Interviewer: The target is M1-352 from Paenibacillus: MEITLKQVSREYTVYGGTIKDEKIYYSYMVRVEGGDVSQAVIMEMVNGLPLAVTEKTFKEIVSRIEQRIRQNESL

The starting antibody Fv, numbered sequentially along each chain, is: VH: EVQLQQSGPELEKPGASVKISCKASGYTFTDYKMNWVKQSNGKSLEWIGNINADTGVTSYNQKFKGRATLTVDKSSSTAYMQLKSLTSEDSAVYYCAREYYNILRLGYWGQGTTLTVSS VL: DIQMTQSPASLSASVGETVTITCRASKNVYKFLAWYQQKQGKSPQLLVYNAKVLAEGVPSRFSGSGSGTQFSLKINSLQPEDFGSYYCQHTFTKPLTFGGGTKLEIK

Folding the sequences together gives this model.
Amino acid sequence: MEITLKQVSREYTVYGGTIKDEKIYYSYMVRVEGGDVSQAVIMEMVNGLPLAVTEKTFKEIVSRIEQRIRQNESL
Amino acid sequence: EVQLQQSGPELEKPGASVKISCKASGYTFTDYKMNWVKQSNGKSLEWIGNINADTGVTSYNQKFKGRATLTVDKSSSTAYMQLKSLTSEDSAVYYCAREYYNILRLGYWGQGTTLTVSS
Amino acid sequence: DIQMTQSPASLSASVGETVTITCRASKNVYKFLAWYQQKQGKSPQLLVYNAKVLAEGVPSRFSGSGSGTQFSLKINSLQPEDFGSYYCQHTFTKPLTFGGGTKLEIK
Repeated sequence: MEITLKQVSREYTVYGGTIKDEKIYYSYMVRVEGGDVSQAVIMEMVNGLPLAVTEKTFKEIVSRIEQRIRQNESL
Repeated sequence: EVQLQQSGPELEKPGASVKISCKASGYTFTDYKMNWVKQSNGKSLEWIGNINADTGVTSYNQKFKGRATLTVDKSSSTAYMQLKSLTSEDSAVYYCAREYYNILRLGYWGQGTTLTVSS
Repeated sequence: DIQMTQSPASLSASVGETVTITCRASKNVYKFLAWYQQKQGKSPQLLVYNAKVLAEGVPSRFSGSGSGTQFSLKINSLQPEDFGSYYCQHTFTKPLTFGGGTKLEIK
């Protein structure tokens, strides 16, 4: 799973980006508080259309985004 | 299927307290936060607060802090909202609403509980 | 607190028309926005979340758009079951705040 990471706000510590997992593409935006994701937008992107994700997929992606953020901060 | 069943209508006098219940079924109660929303005059929606059903940790809208108390009973999968020092402005319909997994998206709503406060 | 300004407050339309409801946030809420539908005598129901994603079972004639501070809900080819009230709500930070609502009435 490849996750792009871009901080889009400093007032609320907001990150956005894209995720490629095999042939599946996601768009995401997260608000972070105290190192944890407190709010999340996660959408599967199919031909430019934003589709819902399952709760299982949502939980997995949030966990991976948190790991990716921690990796970036340790560099 | 997720269901939120609220307690029935309440009629109270100014200065009294009320406690409204919300019994959850169809999901693991402790996995999701429960929210409470006030609807005044059949139109205006106001967030009262939420509670983490596992930890009991609460967050309140400042407008209701000190008057509203949110609690849970894990053994009965029931959330409660207590509102004290009632005035006529508290006459409204009160909803419980479950979050979609730890975010403030209100995907499931109870049927509502009507509170009437009159002298 | 983030204020949500919703317009119009009421709207009359005929079956088959296309209508648009708007919502403005006082601060950037990015894509953290939901729309709810409330039919008379019923509780609100989630209609759109993440600004653009339709909730389960919502017909494709509904579409959400916008980001940041400006958002719209569009209903194409209005059906009799679409009449009722619509609310926007940001999901960005606490406290949650709602728009003032739009009552959609049959003409």

Designer: All structures and mutation effects here are computed predictions, not measurements.

Interviewer: What's light-chain T93D likely to do to binding?

Designer: Likely enhance it. Threonine hydrogen-bonds to target Arg31, whereas aspartate rests against it and forms a salt bridge. That charge pairing probably outweighs the nearby negative charge of target Glu33 and a lost hydrogen bond from light-chain Tyr30 to target Ser9. This design becomes the reference, the best so far, on which we build.

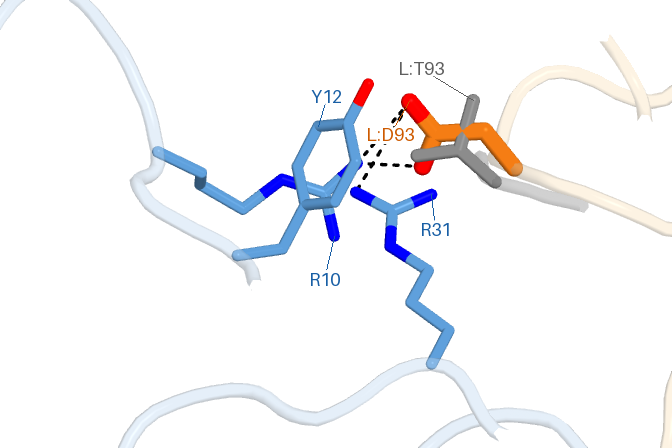
Light-chain T93D, with the old side chain gray, the new one orange, and target Arg10, Tyr12 and Arg31 blue. Only one of the repeated predictions is pictured each time, with dashes for its possible hydrogen bonds; the discussion ignores those that don't recur across predictions.

Interviewer: Does light-chain F32L strengthen the hold on the target?

Designer: No, predicted binding gets far weaker. Phenylalanine covers target strand residues Met29, Gln39, Ala40 and Val41, and with leucine the antibody cannot be placed reliably. This patch seems to need the broad, flat ring.

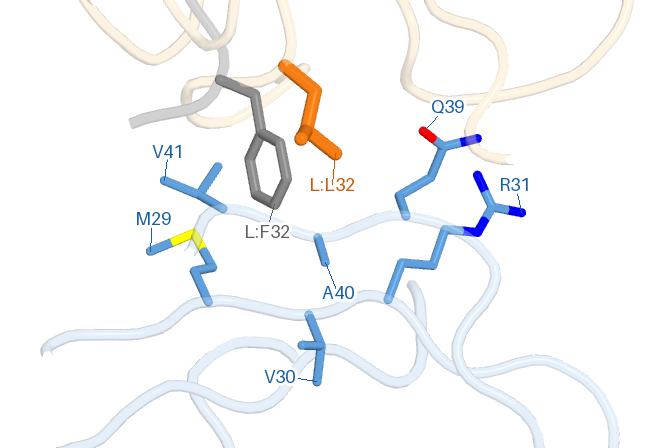
Light-chain F32L with target Met29, Gln39, Ala40 and Val41.

Interviewer: If light-chain K31L were made, would binding suffer?

Designer: No, it is predicted to improve. Lysine only grazes target Met29, Val41 and Met43, while leucine settles against Val41. A nonpolar side chain plausibly suits this greasy surface better. The mutation joins the reference.

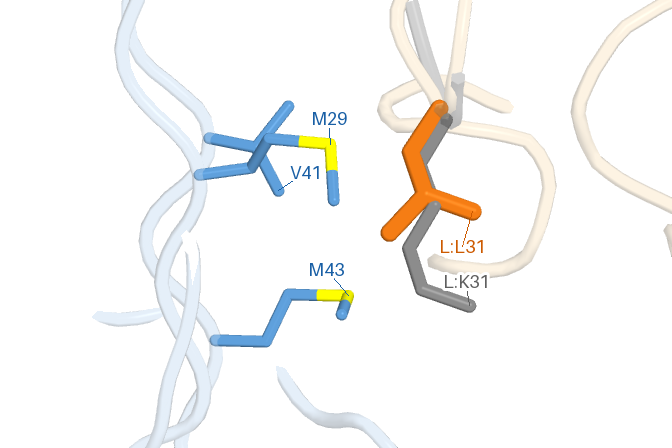
Light-chain K31L with target Met29, Val41 and Met43.

Interviewer: Explain what heavy-chain I103T + light-chain D93T does to binding.

Designer: It leaves predicted binding about unchanged, so the reference stays. Either residue at heavy-chain 103 touches target Phe58. Light-chain 93 trades salt bridges with target Arg10 and Arg31 for a hydrogen bond to Arg31. That undoes an earlier gain, so heavy-chain Thr103 may compensate, though the contacts don't show how.

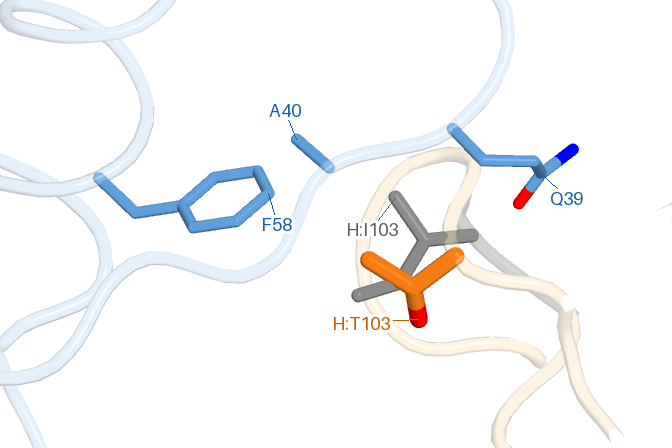
Heavy-chain I103T with target Gln39, Ala40 and Phe58.

Interviewer: Which direction does binding move with light-chain V29I + L31Q?

Designer: Downward, in the prediction. Neither residue at light-chain 29 keeps a steady target contact, and glutamine at 31 still meets target Val41. Returning a polar group to that hydrophobic spot may be the cost, but V29I could also disturb the loop.

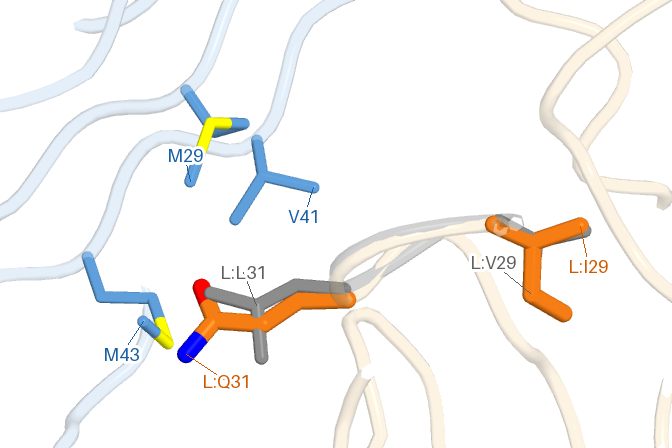
Light-chain V29I + L31Q with target Met29, Val41 and Met43.

Interviewer: What's light-chain V53S + F92Y likely to do?

Designer: Likely diminish binding greatly, leaving no trustworthy bound arrangement. In the reference, the valine touches target Met43, Pro50, Leu51 and Ala52, and the phenylalanine touches target Tyr12, Val14 and Arg31. Both mutations bring hydroxyls into largely nonpolar contacts, and either could be responsible.

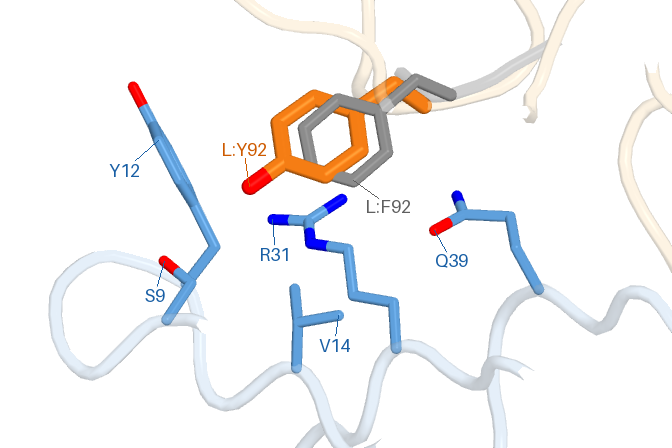
Light-chain F92Y with target Tyr12, Val14 and Arg31.

Interviewer: Does heavy-chain Y101I + light-chain F32L strengthen binding?

Designer: No, modelled binding gets far weaker. Heavy-chain 101 still touches target Glu55 and Phe58 but loses its hydrogen bonds to the backbone of target Val53 and Glu55. Light-chain 32 keeps target Met29 and Val41 while losing Val30, Gln39 and Ala40, and light-chain Asn50 and Val53 also shed contacts. F32L was very damaging alone, so it could explain the drop.

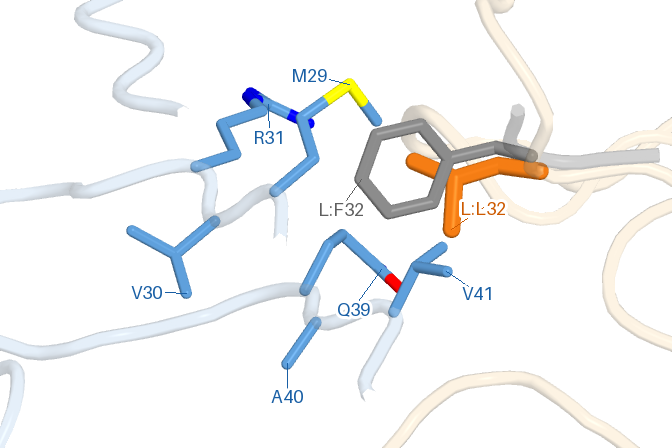
Light-chain F32L with target Met29, Val30, Gln39, Ala40 and Val41.

Interviewer: Would binding suffer with light-chain K94R?

Designer: No, it is expected to hold steady. Lysine just brushes target Arg10. Arginine gains a salt bridge with target Glu33 but sits near Arg10's positive charge, so attraction and repulsion may cancel. The reference keeps lysine.

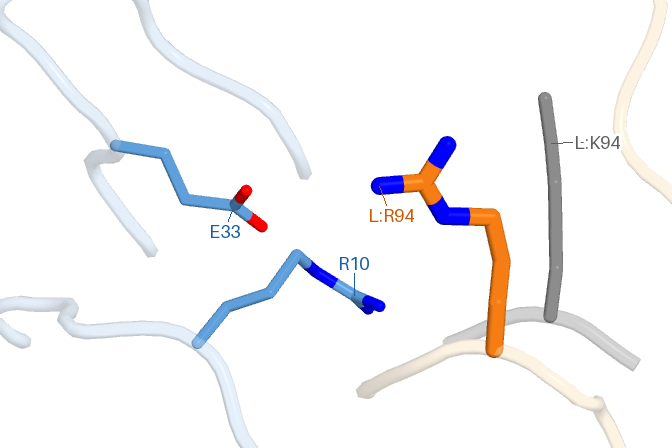
Light-chain K94R with target Arg10 and Glu33.

Interviewer: Explain what light-chain F92R + D93G does.

Designer: It severely impairs predicted binding, and no dependable complex emerges. It removes both the ring lying against target Tyr12, Val14 and Arg31 and the acid paired with target Arg10 and Arg31. Those arginines might also repel the new one, but this trial cannot separate the causes.

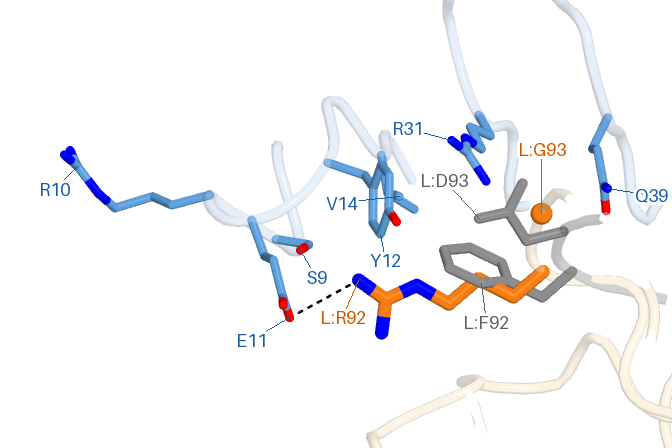
Light-chain F92R + D93G with target Arg10, Tyr12, Val14 and Arg31.

Interviewer: Which way does binding move with light-chain F92D?

Designer: Sharply downward, as computed, with the antibody's placement left uncertain. An acid might look suitable beside target Arg31, but the ring's packing against that residue, Tyr12 and Val14 appears to matter much more.

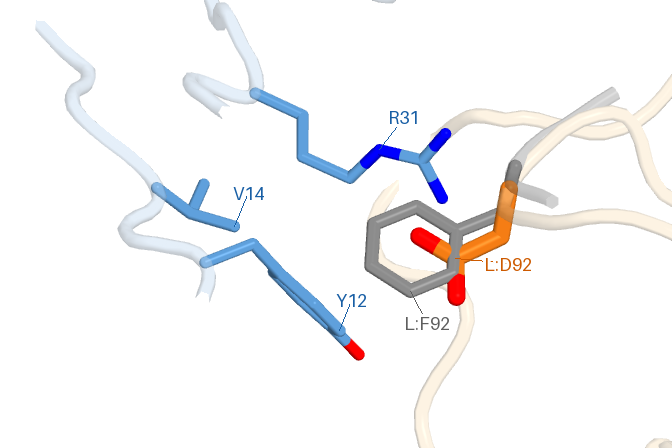
Light-chain F92D with target Tyr12, Val14 and Arg31.

Interviewer: What's heavy-chain Y101M + light-chain N50Y likely to do?

Designer: Likely diminish binding. Methionine keeps target Glu55 and Phe58 and reaches Lys59, but loses tyrosine's hydrogen bonds to the target backbone. Light-chain 50 touches target Val41 and Met43 either way. Light-chain Phe32 and Val53 lose target Val30 and Leu51, respectively. The missing bonds or the added bulk could be to blame.

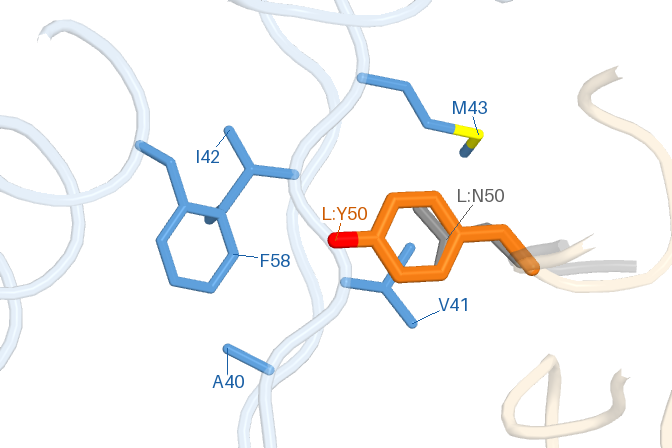
Light-chain N50Y with target Val41 and Met43.

Interviewer: Does light-chain F92D + D93W tighten the hold?

Designer: No, predicted binding is far weaker, with no convincing fit. The ring against target Tyr12, Val14 and Arg31 goes, as does the acid bridging target Arg10 and Arg31. F92D alone already causes a large loss, so we learn little about tryptophan.

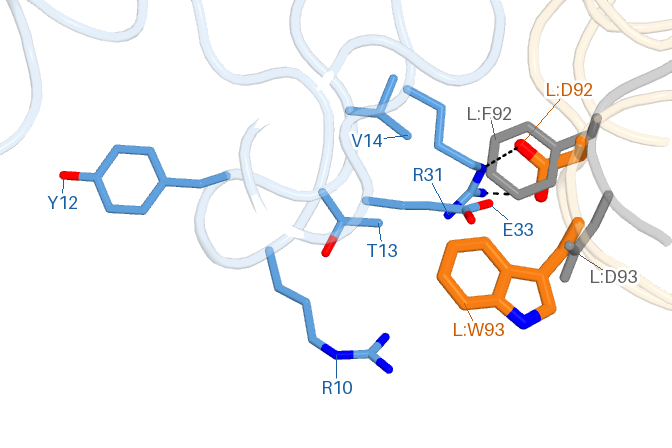
Light-chain F92D + D93W with target Arg10, Tyr12, Val14 and Arg31.

Interviewer: If heavy-chain Y32G + Y101T were made, would binding suffer?

Designer: Yes, it is predicted to. Heavy-chain 32 loses its packing and hydrogen bond with target Glu55. Threonine at 101 still touches target Glu55 and Phe58, but without the hydrogen bonds to the target backbone. Heavy-chain Asp31 gains a salt bridge with target Lys59 while nearing the like-charged Glu55, which apparently falls short of compensating.

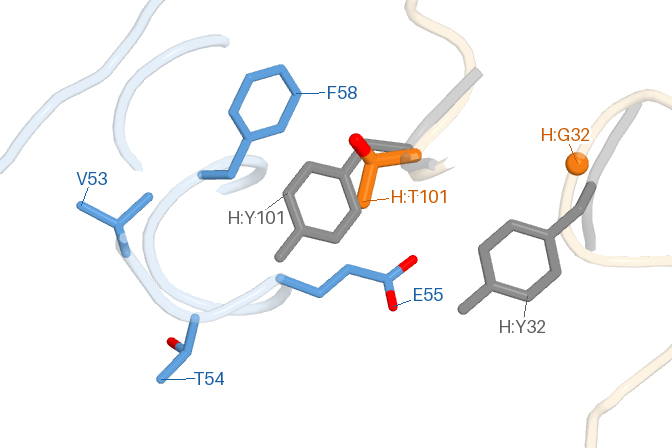
Heavy-chain Y32G + Y101T with target Val53, Glu55 and Phe58.

Interviewer: Explain what heavy-chain Y32S does.

Designer: It impairs modelled binding. Tyrosine leans on target Glu55 and hydrogen-bonds to it, while serine makes no lasting contact. Serine has a hydroxyl too, but presumably lacks the reach.

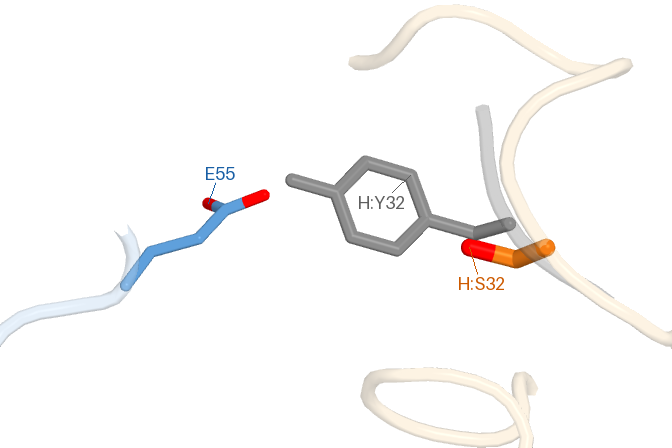
Heavy-chain Y32S with target Glu55.

Interviewer: Which direction does binding move with heavy-chain N102L + I103T?

Designer: Upward, by prediction, and both mutations enter the reference. Asparagine has no steady contact, whereas leucine lies against target Phe58 and its backbone hydrogen-bonds to that of target Ala40. Heavy-chain 103 stays on Phe58, and the backbone of light-chain Phe92 gains a hydrogen bond to target Gln39. The new contacts suggest leucine contributes, but neither mutation is tested alone.

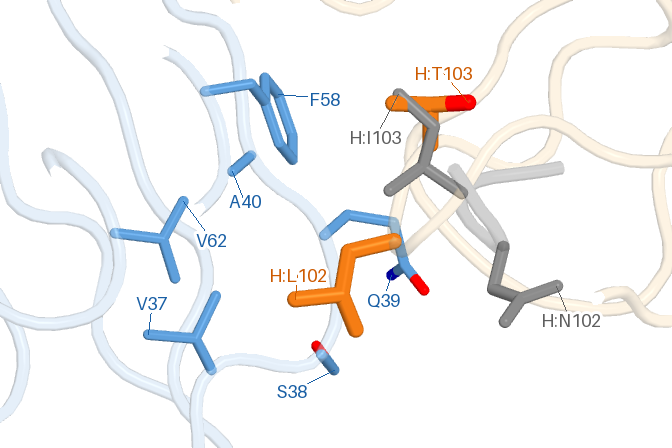
Heavy-chain N102L + I103T, the old binder laid onto the new pose, with target Gln39, Ala40 and Phe58.

Interviewer: What's heavy-chain Y100S + light-chain V53I likely to do?

Designer: Likely diminish binding. Serine gives up tyrosine's contacts with target Glu55 and Phe58, while isoleucine keeps valine's with target Met43, Pro50, Leu51 and Ala52. The lost ring is the more visible explanation, though isoleucine's bulk may contribute.

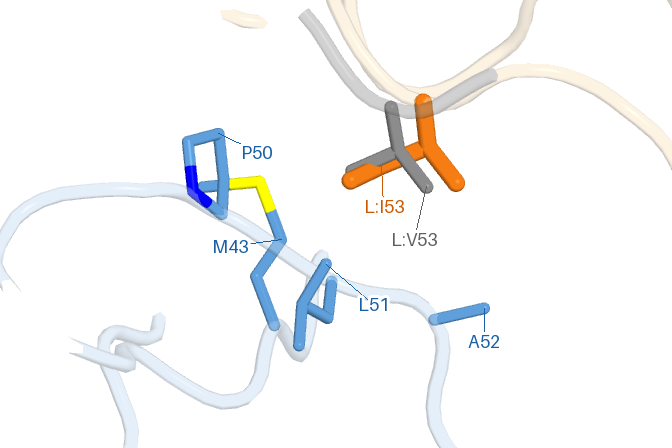
Light-chain V53I with target Met43, Pro50, Leu51 and Ala52.

Interviewer: Does heavy-chain L102I strengthen binding?

Designer: No, predicted binding gets weaker. Isoleucine retains the backbone hydrogen bond with target Ala40 and the contact with Phe58, and even adds target Val37 and Val62. The contacts don't explain the loss, though branching nearer the backbone may suit the loop less well.

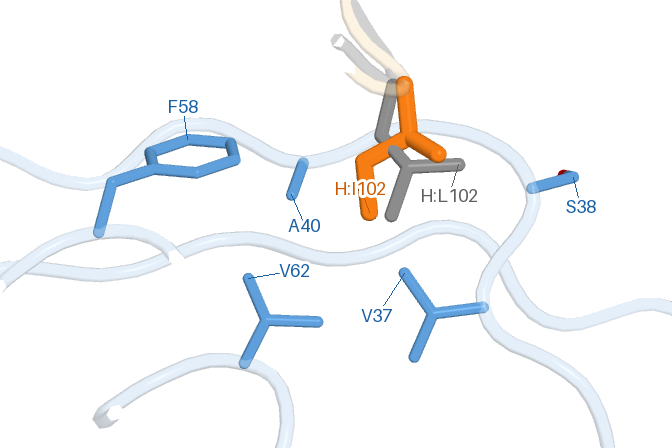
Heavy-chain L102I with target Val37, Ala40, Phe58 and Val62.

Interviewer: Which design is best overall?

Designer: The one carrying light-chain K31L + T93D and heavy-chain N102L + I103T. It is predicted to bind far better than the start, with a confidently modelled interface: VH: EVQLQQSGPELEKPGASVKISCKASGYTFTDYKMNWVKQSNGKSLEWIGNINADTGVTSYNQKFKGRATLTVDKSSSTAYMQLKSLTSEDSAVYYCAREYYLTLRLGYWGQGTTLTVSS VL: DIQMTQSPASLSASVGETVTITCRASKNVYLFLAWYQQKQGKSPQLLVYNAKVLAEGVPSRFSGSGSGTQFSLKINSLQPEDFGSYYCQHTFDKPLTFGGGTKLEIK

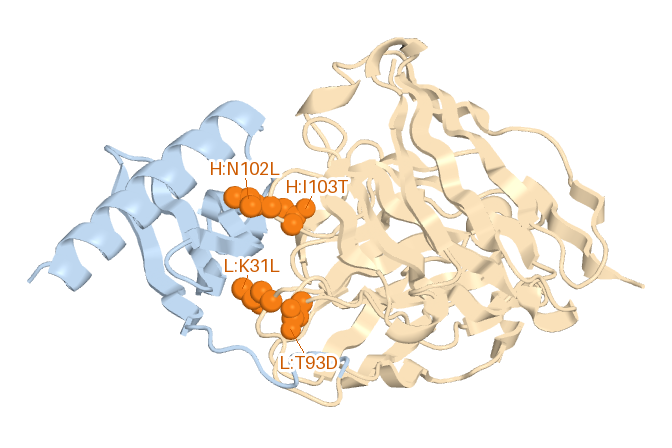
The final complex, target pale blue and binder pale orange, with side chains that differ from the start as orange spheres.

Interviewer: What does this target want from a binder?

Designer: On the light chain, the predictions favor phenylalanine at 32, across the target's strands, and at 92, against target Tyr12, Val14 and Arg31. They favor nonpolar leucine at 31, on target Val41, and acidic aspartate at 93, beside target Arg10 and Arg31. Valine at 53 covers a hydrophobic patch, though it is only changed in paired mutations.

On the heavy chain, they favor tyrosines at 32, 100 and 101 around the target helix bearing Glu55 and Phe58, with the clearest evidence for 32. Leucine at 102 with threonine at 103 is the preferred pair against Phe58.

The predictions argue against shrinking those aromatic side chains, putting a charge at light-chain 92, or using isoleucine at heavy-chain 102, even though it touches more of the target.